The target is the ApaG domain from Verrucomicrobiae.

Target sequence: MYMPNLTAPADRPHPFVYFITIRNGSSLTVTVRARKWVVRQGNGEVIVVEGDGVVGQFPRLEPGGEFSYNSCHTVSHSGEAGGAYFVDTDDGQRFSVRIPPFRLELPQWV

Starting minibinder sequence: MKLIDTFTVNYKDKEYIIFALDGGLLIHNPKYDRMLFFDKEKKRFLPNASKIKFTKEEIKEILKKAKGFKELKEIIKLIEEELK

Computed backbone of the complex, before any changes:
Amino acid sequence: MYMPNLTAPADRPHPFVYFITIRNGSSLTVTVRARKWVVRQGNGEVIVVEGDGVVGQFPRLEPGGEFSYNSCHTVSHSGEAGGAYFVDTDDGQRFSVRIPPFRLELPQWV
Amino acid sequence: MKLIDTFTVNYKDKEYIIFALDGGLLIHNPKYDRMLFFDKEKKRFLPNASKIKFTKEEIKEILKKAKGFKELKEIIKLIEEELK
């Protein structure tokens, strides 16, 4: 969702707020340990955001559990956001979970 | 989720922008780059990455001023029930 009234840096002046619900559809308890976002802009530039956890937390999700949060991507051009969450299971396995990509579309009059 | 309307209130010399969304209410404090979203369906505030958090008292005072807008009265009642 484009929100031009939010704070954004001068070199990426277009903020997009997004709302995520992470659902554990598996039979294992998982912990979200990290995320990586890749934003591919229409000018060919790519923004990578990665770090530990999500929103400063490490959600532990039992089977059927969920975690909802909101955050923001700032861009200079229309683009596409995608990436992955990295999760650990209680039995020590590691997985990546693909984030289905979504568009960051600027209004025509911007 | 879709933006319906935008409102501005002031509290303690800070400007707050209130975004009315079809799924909830987003409060933004531009001076300190803070945001806080109340999800109407989940009936709670969502976690976010803002460095400086809103206090419960700050939220209550912002909402008190925001009640001056008729469009916000119903969502504010829901938020106030959750702050109890």

All structures and outcomes described here come from computation, not from experiment.

In the first trial, F19L/K42F/A49V makes predicted binding much weaker. In the starting design, binder F19 rests against target M3, N5 and L6, binder K42 lies on target S68, and binder A49 grazes target V55. The variant cannot be placed reliably on the target. Leucine may cover the target's N-terminal loop less well than a phenyl ring does, but the edits cannot be separated. The starting sequence remains the working design.

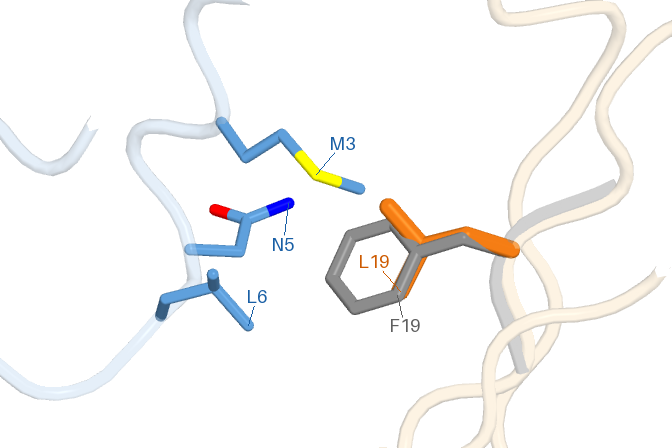
F19L beside target M3, N5 and L6, with the old side chain in gray, the new one in orange and target residues in blue. These views use one predicted model apiece and draw its polar contacts as dashes; the text counts only contacts that most of the models share.

The binder is next changed by H28Y/N29D/A49N, and predicted binding is enhanced. Like the histidine before it, binder Y28 lies against target L6 and hydrogen bonds with target T7, including its backbone. Binder position 29 still has no stable contact, while N49 brushes target N70 and S71 as well as V55. Elsewhere, binder M35 gains a hydrophobic contact with target V17. These small shifts single out no one edit, and all three are carried forward.

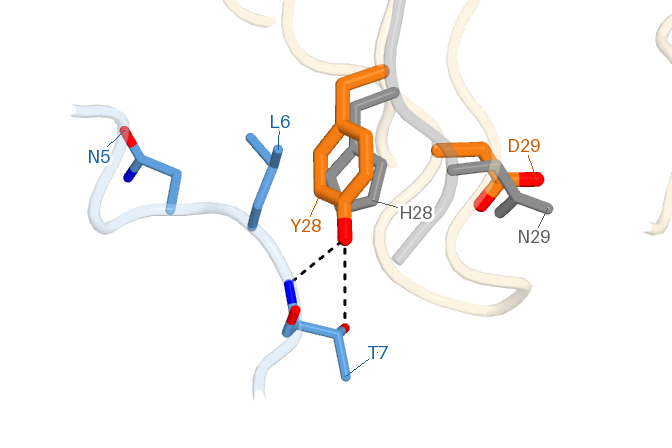
H28Y and N29D, shown with target N5, L6 and T7.

The modelled grip of the D33E/K42A/N49F variant is far looser than that of the working design. Binder E33 keeps the contact with target T7, A42 no longer reaches target S68, and F49 settles onto target V55 and S71. This exchange of contacts does not readily explain so large a loss, and the edits are dropped.

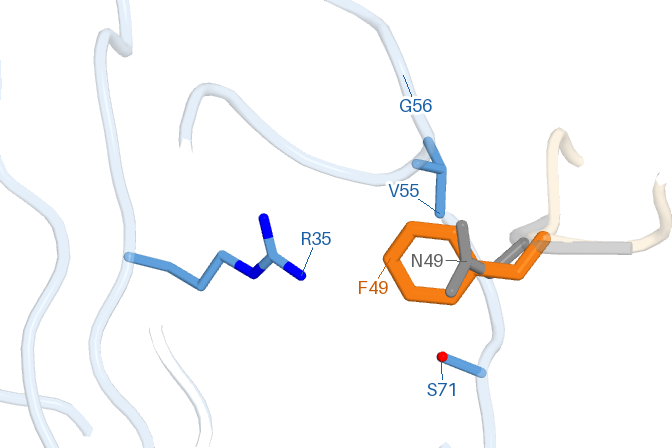
N49F among target R35, V55, G56 and S71.

The verdict on F19E/K42N/L46W is that it strongly destabilizes predicted binding. No dependable complex emerges, and the working design stands. Glutamate at binder position 19 would put a charge against the nonpolar target M3 and L6, which is probably costly. Tryptophan might also crowd the site where binder L46 meets target S68 and Y69, next to the contact made by binder K42.

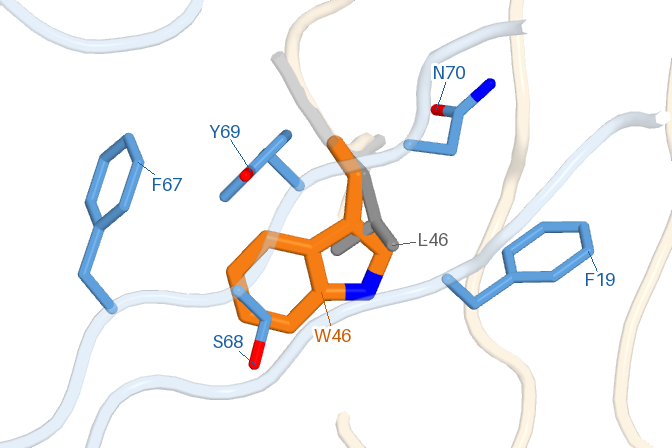
L46W laid onto the earlier design's pose, near target F19, F67, S68, Y69 and N70.

D33N/L46F/N48T makes predicted binding much stronger. Binder F46, in a loop, extends the leucine's contact with target S68 and Y69 to N70, which suggests that a flat ring covers this strand better. Binder N33 stays on target T7, while T48 leaves target N70 and only skims V55. Binder N49 now rests on target V55, and binder K42 forms a salt bridge with target E66, although it also approaches the like-charged target R23. The gain comes despite the loss of a backbone hydrogen bond between binder P47 and target N70. All three edits enter the working design.

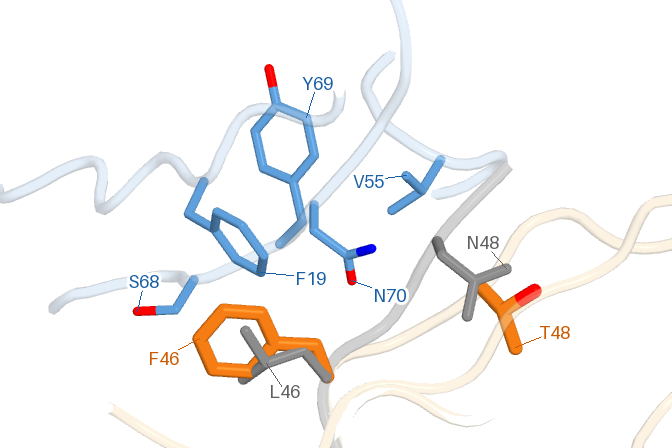
L46F and N48T with target F19, V55, S68, Y69 and N70.

When the binder is changed by L26N/F37L/F46Y, a severe impairment of predicted binding follows. In the working design, the strand residues L26 and F37 meet target M3 and F19 respectively. The variant has no trustworthy placement and is set aside. A polar amide at 26 and a smaller side chain at 37 plausibly erode those hydrophobic contacts, so the hydroxyl added at 46 cannot be judged on its own.

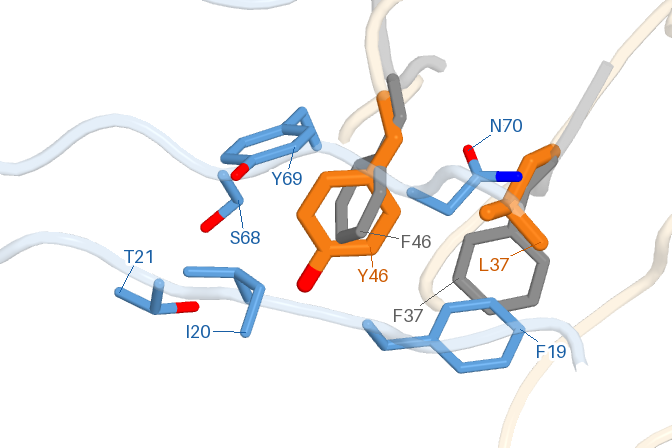
F46Y and F37L superposed on the earlier design's pose, with target F19 to T21 and S68 to N70.

The M35E/F37L/P47G variant is expected to hold the target far more loosely. Before the edits, binder M35 lies among target L6, V17 and S71, and binder P47 against target V55, F67 and Y69. The variant's position is uncertain, but a charge in the largely nonpolar site of M35, a more flexible loop and the loss of the ring facing target F19 could each contribute. None of the edits is kept.

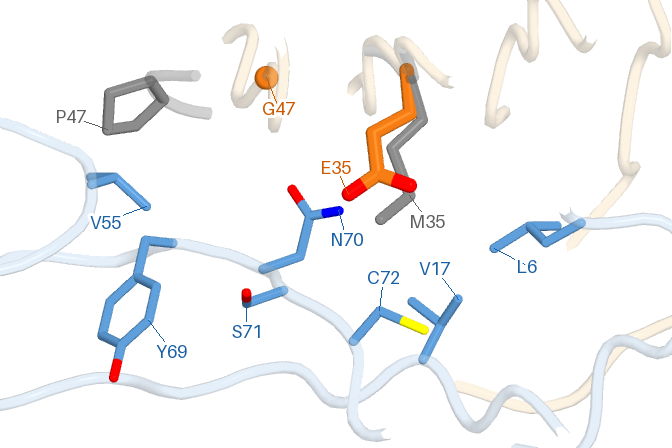
M35E and P47G laid onto the earlier design's pose, with target L6, V17, V55 and Y69 to C72.

For M1I/L21I/F37M, the computed verdict is a large destabilization of binding. Binder M1, L21 and F37 converge on target F19, and L21 also touches target M1. The replacements are all hydrophobic, yet no credible complex results, so shape appears to matter here as well as nonpolar character. The working design is unchanged.

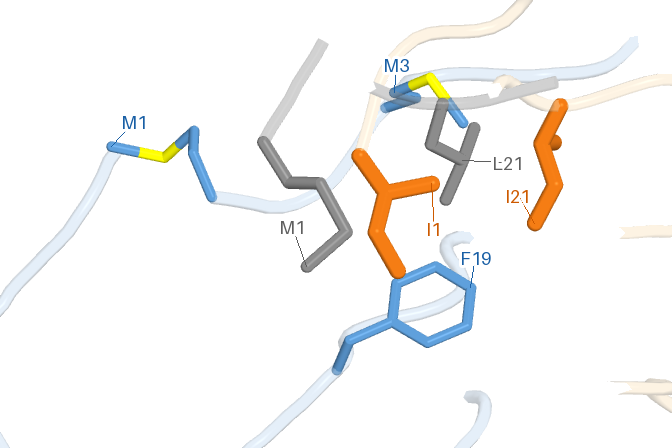
Binder edits M1I and L21I beside target M1, M3 and F19.

L21F/M35K/F37W makes predicted binding far weaker, and the variant, which finds no well-defined position, is discarded. Larger rings at binder positions 21 and 37 may overfill the space around target F19. Lysine at binder position 35, like glutamate earlier, would bring a charge next to target L6 and V17, where methionine offers a flexible, nonpolar chain.

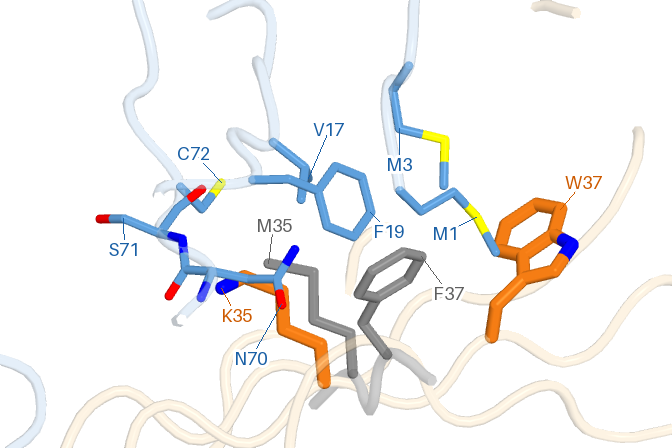
M35K and F37W with target M1, M3, V17, F19 and N70 to C72.

Changing the binder by R44L/F46Q/N49Y impairs predicted binding. Binder Q46 keeps contact with target S68 and Y69 and hydrogen bonds with N70. Binder Y49 lies on target S71 and C72, and both it and binder P47 form backbone hydrogen bonds with target N70. Against these gains, binder position 44 loses its salt bridge with target E66, and P47 leaves target V55. The new polar contacts may not repay the cost of shedding water and losing the ring at 46. The edits are not retained.

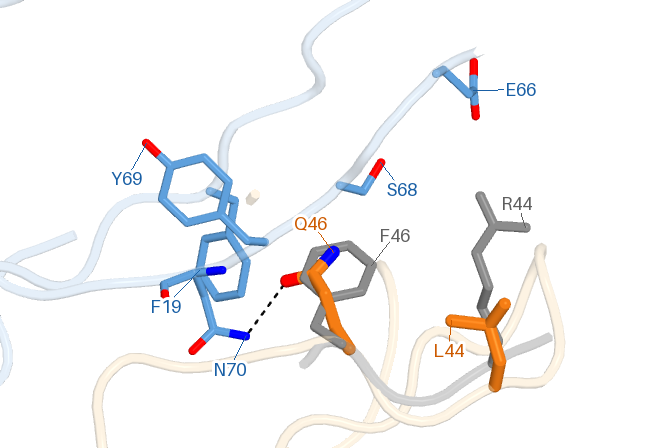
F46Q and R44L near target F19, E66, S68, Y69 and N70.

The computed grip of the M1Y/R44T/N49W variant is much looser than before. The edits alter binder residues that meet target F19, E66 and V55 respectively, and the resulting arrangement is too uncertain to read. Bulky rings at 1 and 49 may fit poorly, and threonine cannot reproduce the arginine's salt bridge. The working design stays as it is.

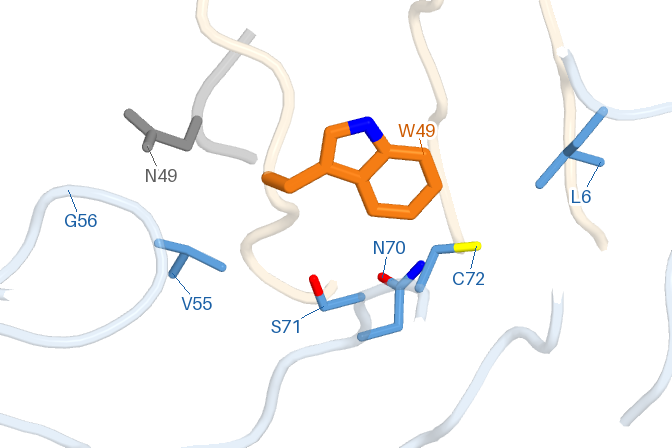
N49W superposed on the earlier design's pose, with target L6, V55, G56 and N70 to C72.

F19Y/N33G/F46L is judged strongly destabilizing for modelled binding. Binder Y19 keeps target M3 and L6 but loses N5, G33 scarcely reaches target T7, and L46 no longer covers target N70. Binder P47 and T48 gain hydrogen bonds to the backbone of target N70, while the salt bridge from binder R44 to target E66 disappears. Thinner packing at all three edited sites is a plausible cause, and the variant is dropped.

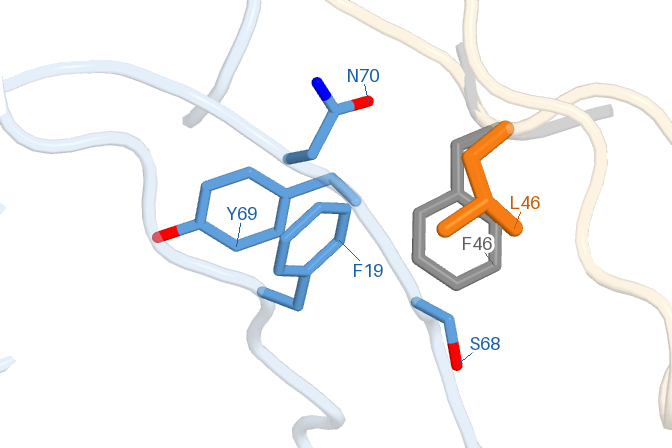
F46L beside target F19, S68, Y69 and N70.

Y28G/N33S/F46K makes expected binding much weaker, leaving no reliable model of the complex. Glycine removes the binder side chain that engages target L6 and T7, serine shortens another contact with T7, and lysine replaces the ring on target S68 to N70 with a flexible, charged chain. Two separate parts of the interface are probably weakened at once, and the edits are rejected.

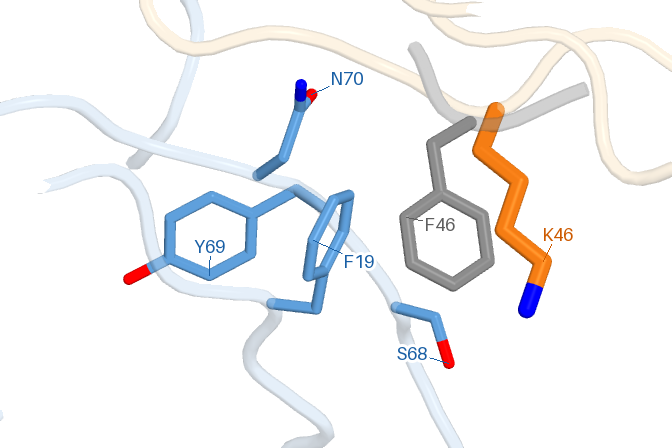
F46K with target F19, S68, Y69 and N70.

The binder is then changed by F46L/G68K/E82L, and predicted binding is greatly impaired. Binder positions 68 and 82 lie in helices and make no lasting target contact before or after, so F46L is the likeliest cause, although effects on the fold cannot be excluded. Leucine again gives up packing on target N70, and binder K42 and R44 both lose their salt bridges with target E66. Hydrogen bonds from binder P47 and T48 to the target N70 backbone again fail to compensate. The working design is retained.

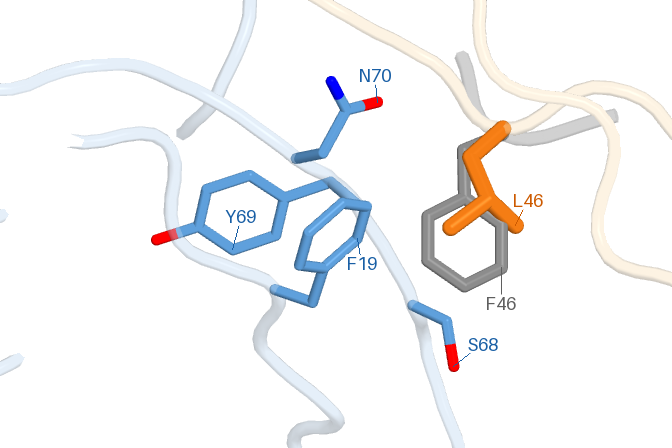
F46L against target S68, Y69 and N70, with target F19 also shown.

The D22E/F37L/F46L variant's predicted grip on the target is far looser than before, and its placement cannot be trusted. Binder D22, in a loop, has no persistent target contact to lose. The other two edits remove the rings that cover target F19 and target S68 to N70, and the smaller leucines probably fill those sites less well. None of the three enters the working design.

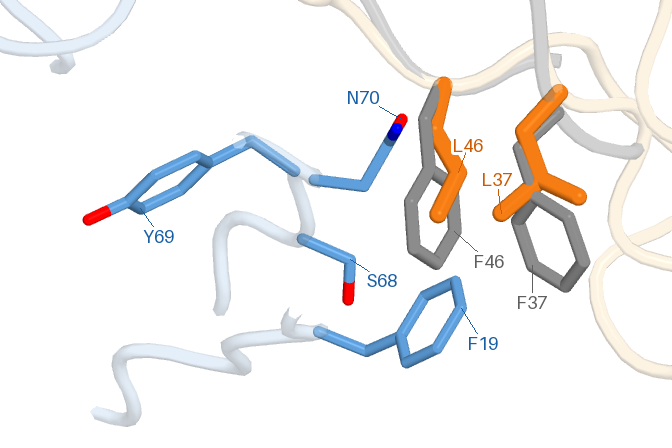
F46L and F37L with target F19, S68, Y69 and N70.

The verdict on K42L/F46H/G68K is that it stabilizes predicted binding. Binder H46 keeps a flat ring on target S68 and Y69 and adds hydrogen bonds with N70, including its backbone. Glutamine makes similar bonds in a poorer variant, so the combination of ring and polar nitrogens may be what suits this strand, although no trial isolates it. Binder L42 only brushes target S68, giving up both the salt bridge with target E66 and the unfavorable proximity to target R23. Binder R44 also loses its bridge, P47 shifts from target Y69 to Q57, and binder K68 makes no stable contact. All three edits are carried forward.

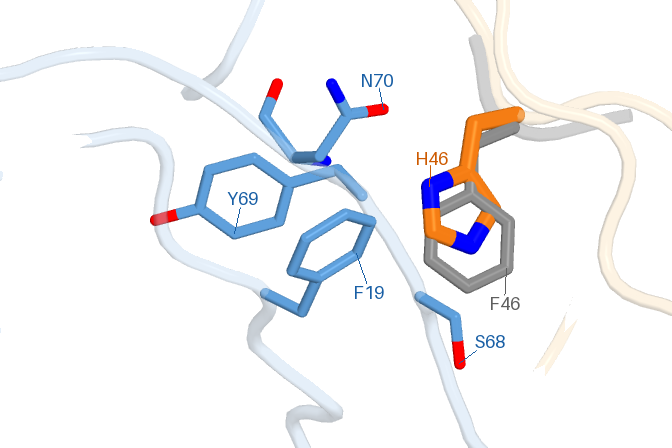
F46H beside target F19, S68, Y69 and N70.

This last variant is the best design overall. It differs from the start by H28Y/N29D/D33N/K42L/L46H/N48T/A49N/G68K, its predicted binding is far stronger, and its interface is modelled with confidence.

Final minibinder sequence: MKLIDTFTVNYKDKEYIIFALDGGLLIYDPKYNRMLFFDKELKRFHPTNSKIKFTKEEIKEILKKAKKFKELKEIIKLIEEELK

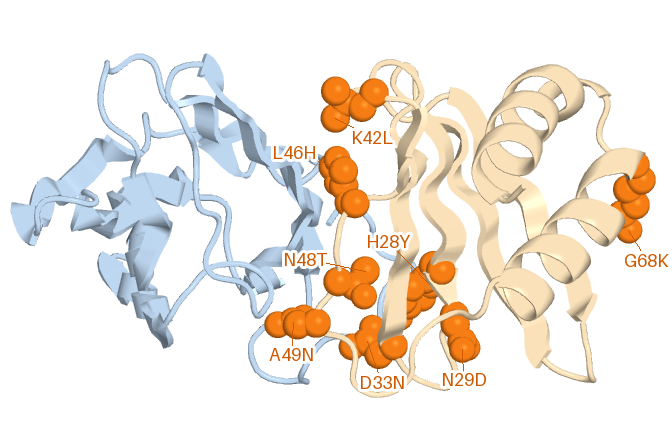
The whole final complex, with the target in pale blue, the binder in pale orange and the side chains that differ from the start as orange spheres.

The predictions favor a binder that covers three neighboring parts of this target. On the target's N-terminal loop, they favor nonpolar side chains such as binder F19 and L26 against target M3, a hydrogen-bonding ring at binder position 28 for target L6 and T7, and asparagine at 33. Around target V17 and F19, they favor the closely fitted hydrophobic set of binder M1, L21, M35 and F37. Along target F67 to N70, they favor a compact ring at binder position 46, histidine or phenylalanine, followed by P47, with the modestly sized N49 on target V55.

Because every trial combines edits, the features to avoid are inferences. On the binder, they are a charge at 19, 35 or 46, a smaller or larger replacement for F37, a bulky aromatic at 49, and glycine in place of a contacting side chain. Extra hydrogen bonds to target N70 do not by themselves ensure better predicted binding, and appear most useful when the ring at 46 is preserved.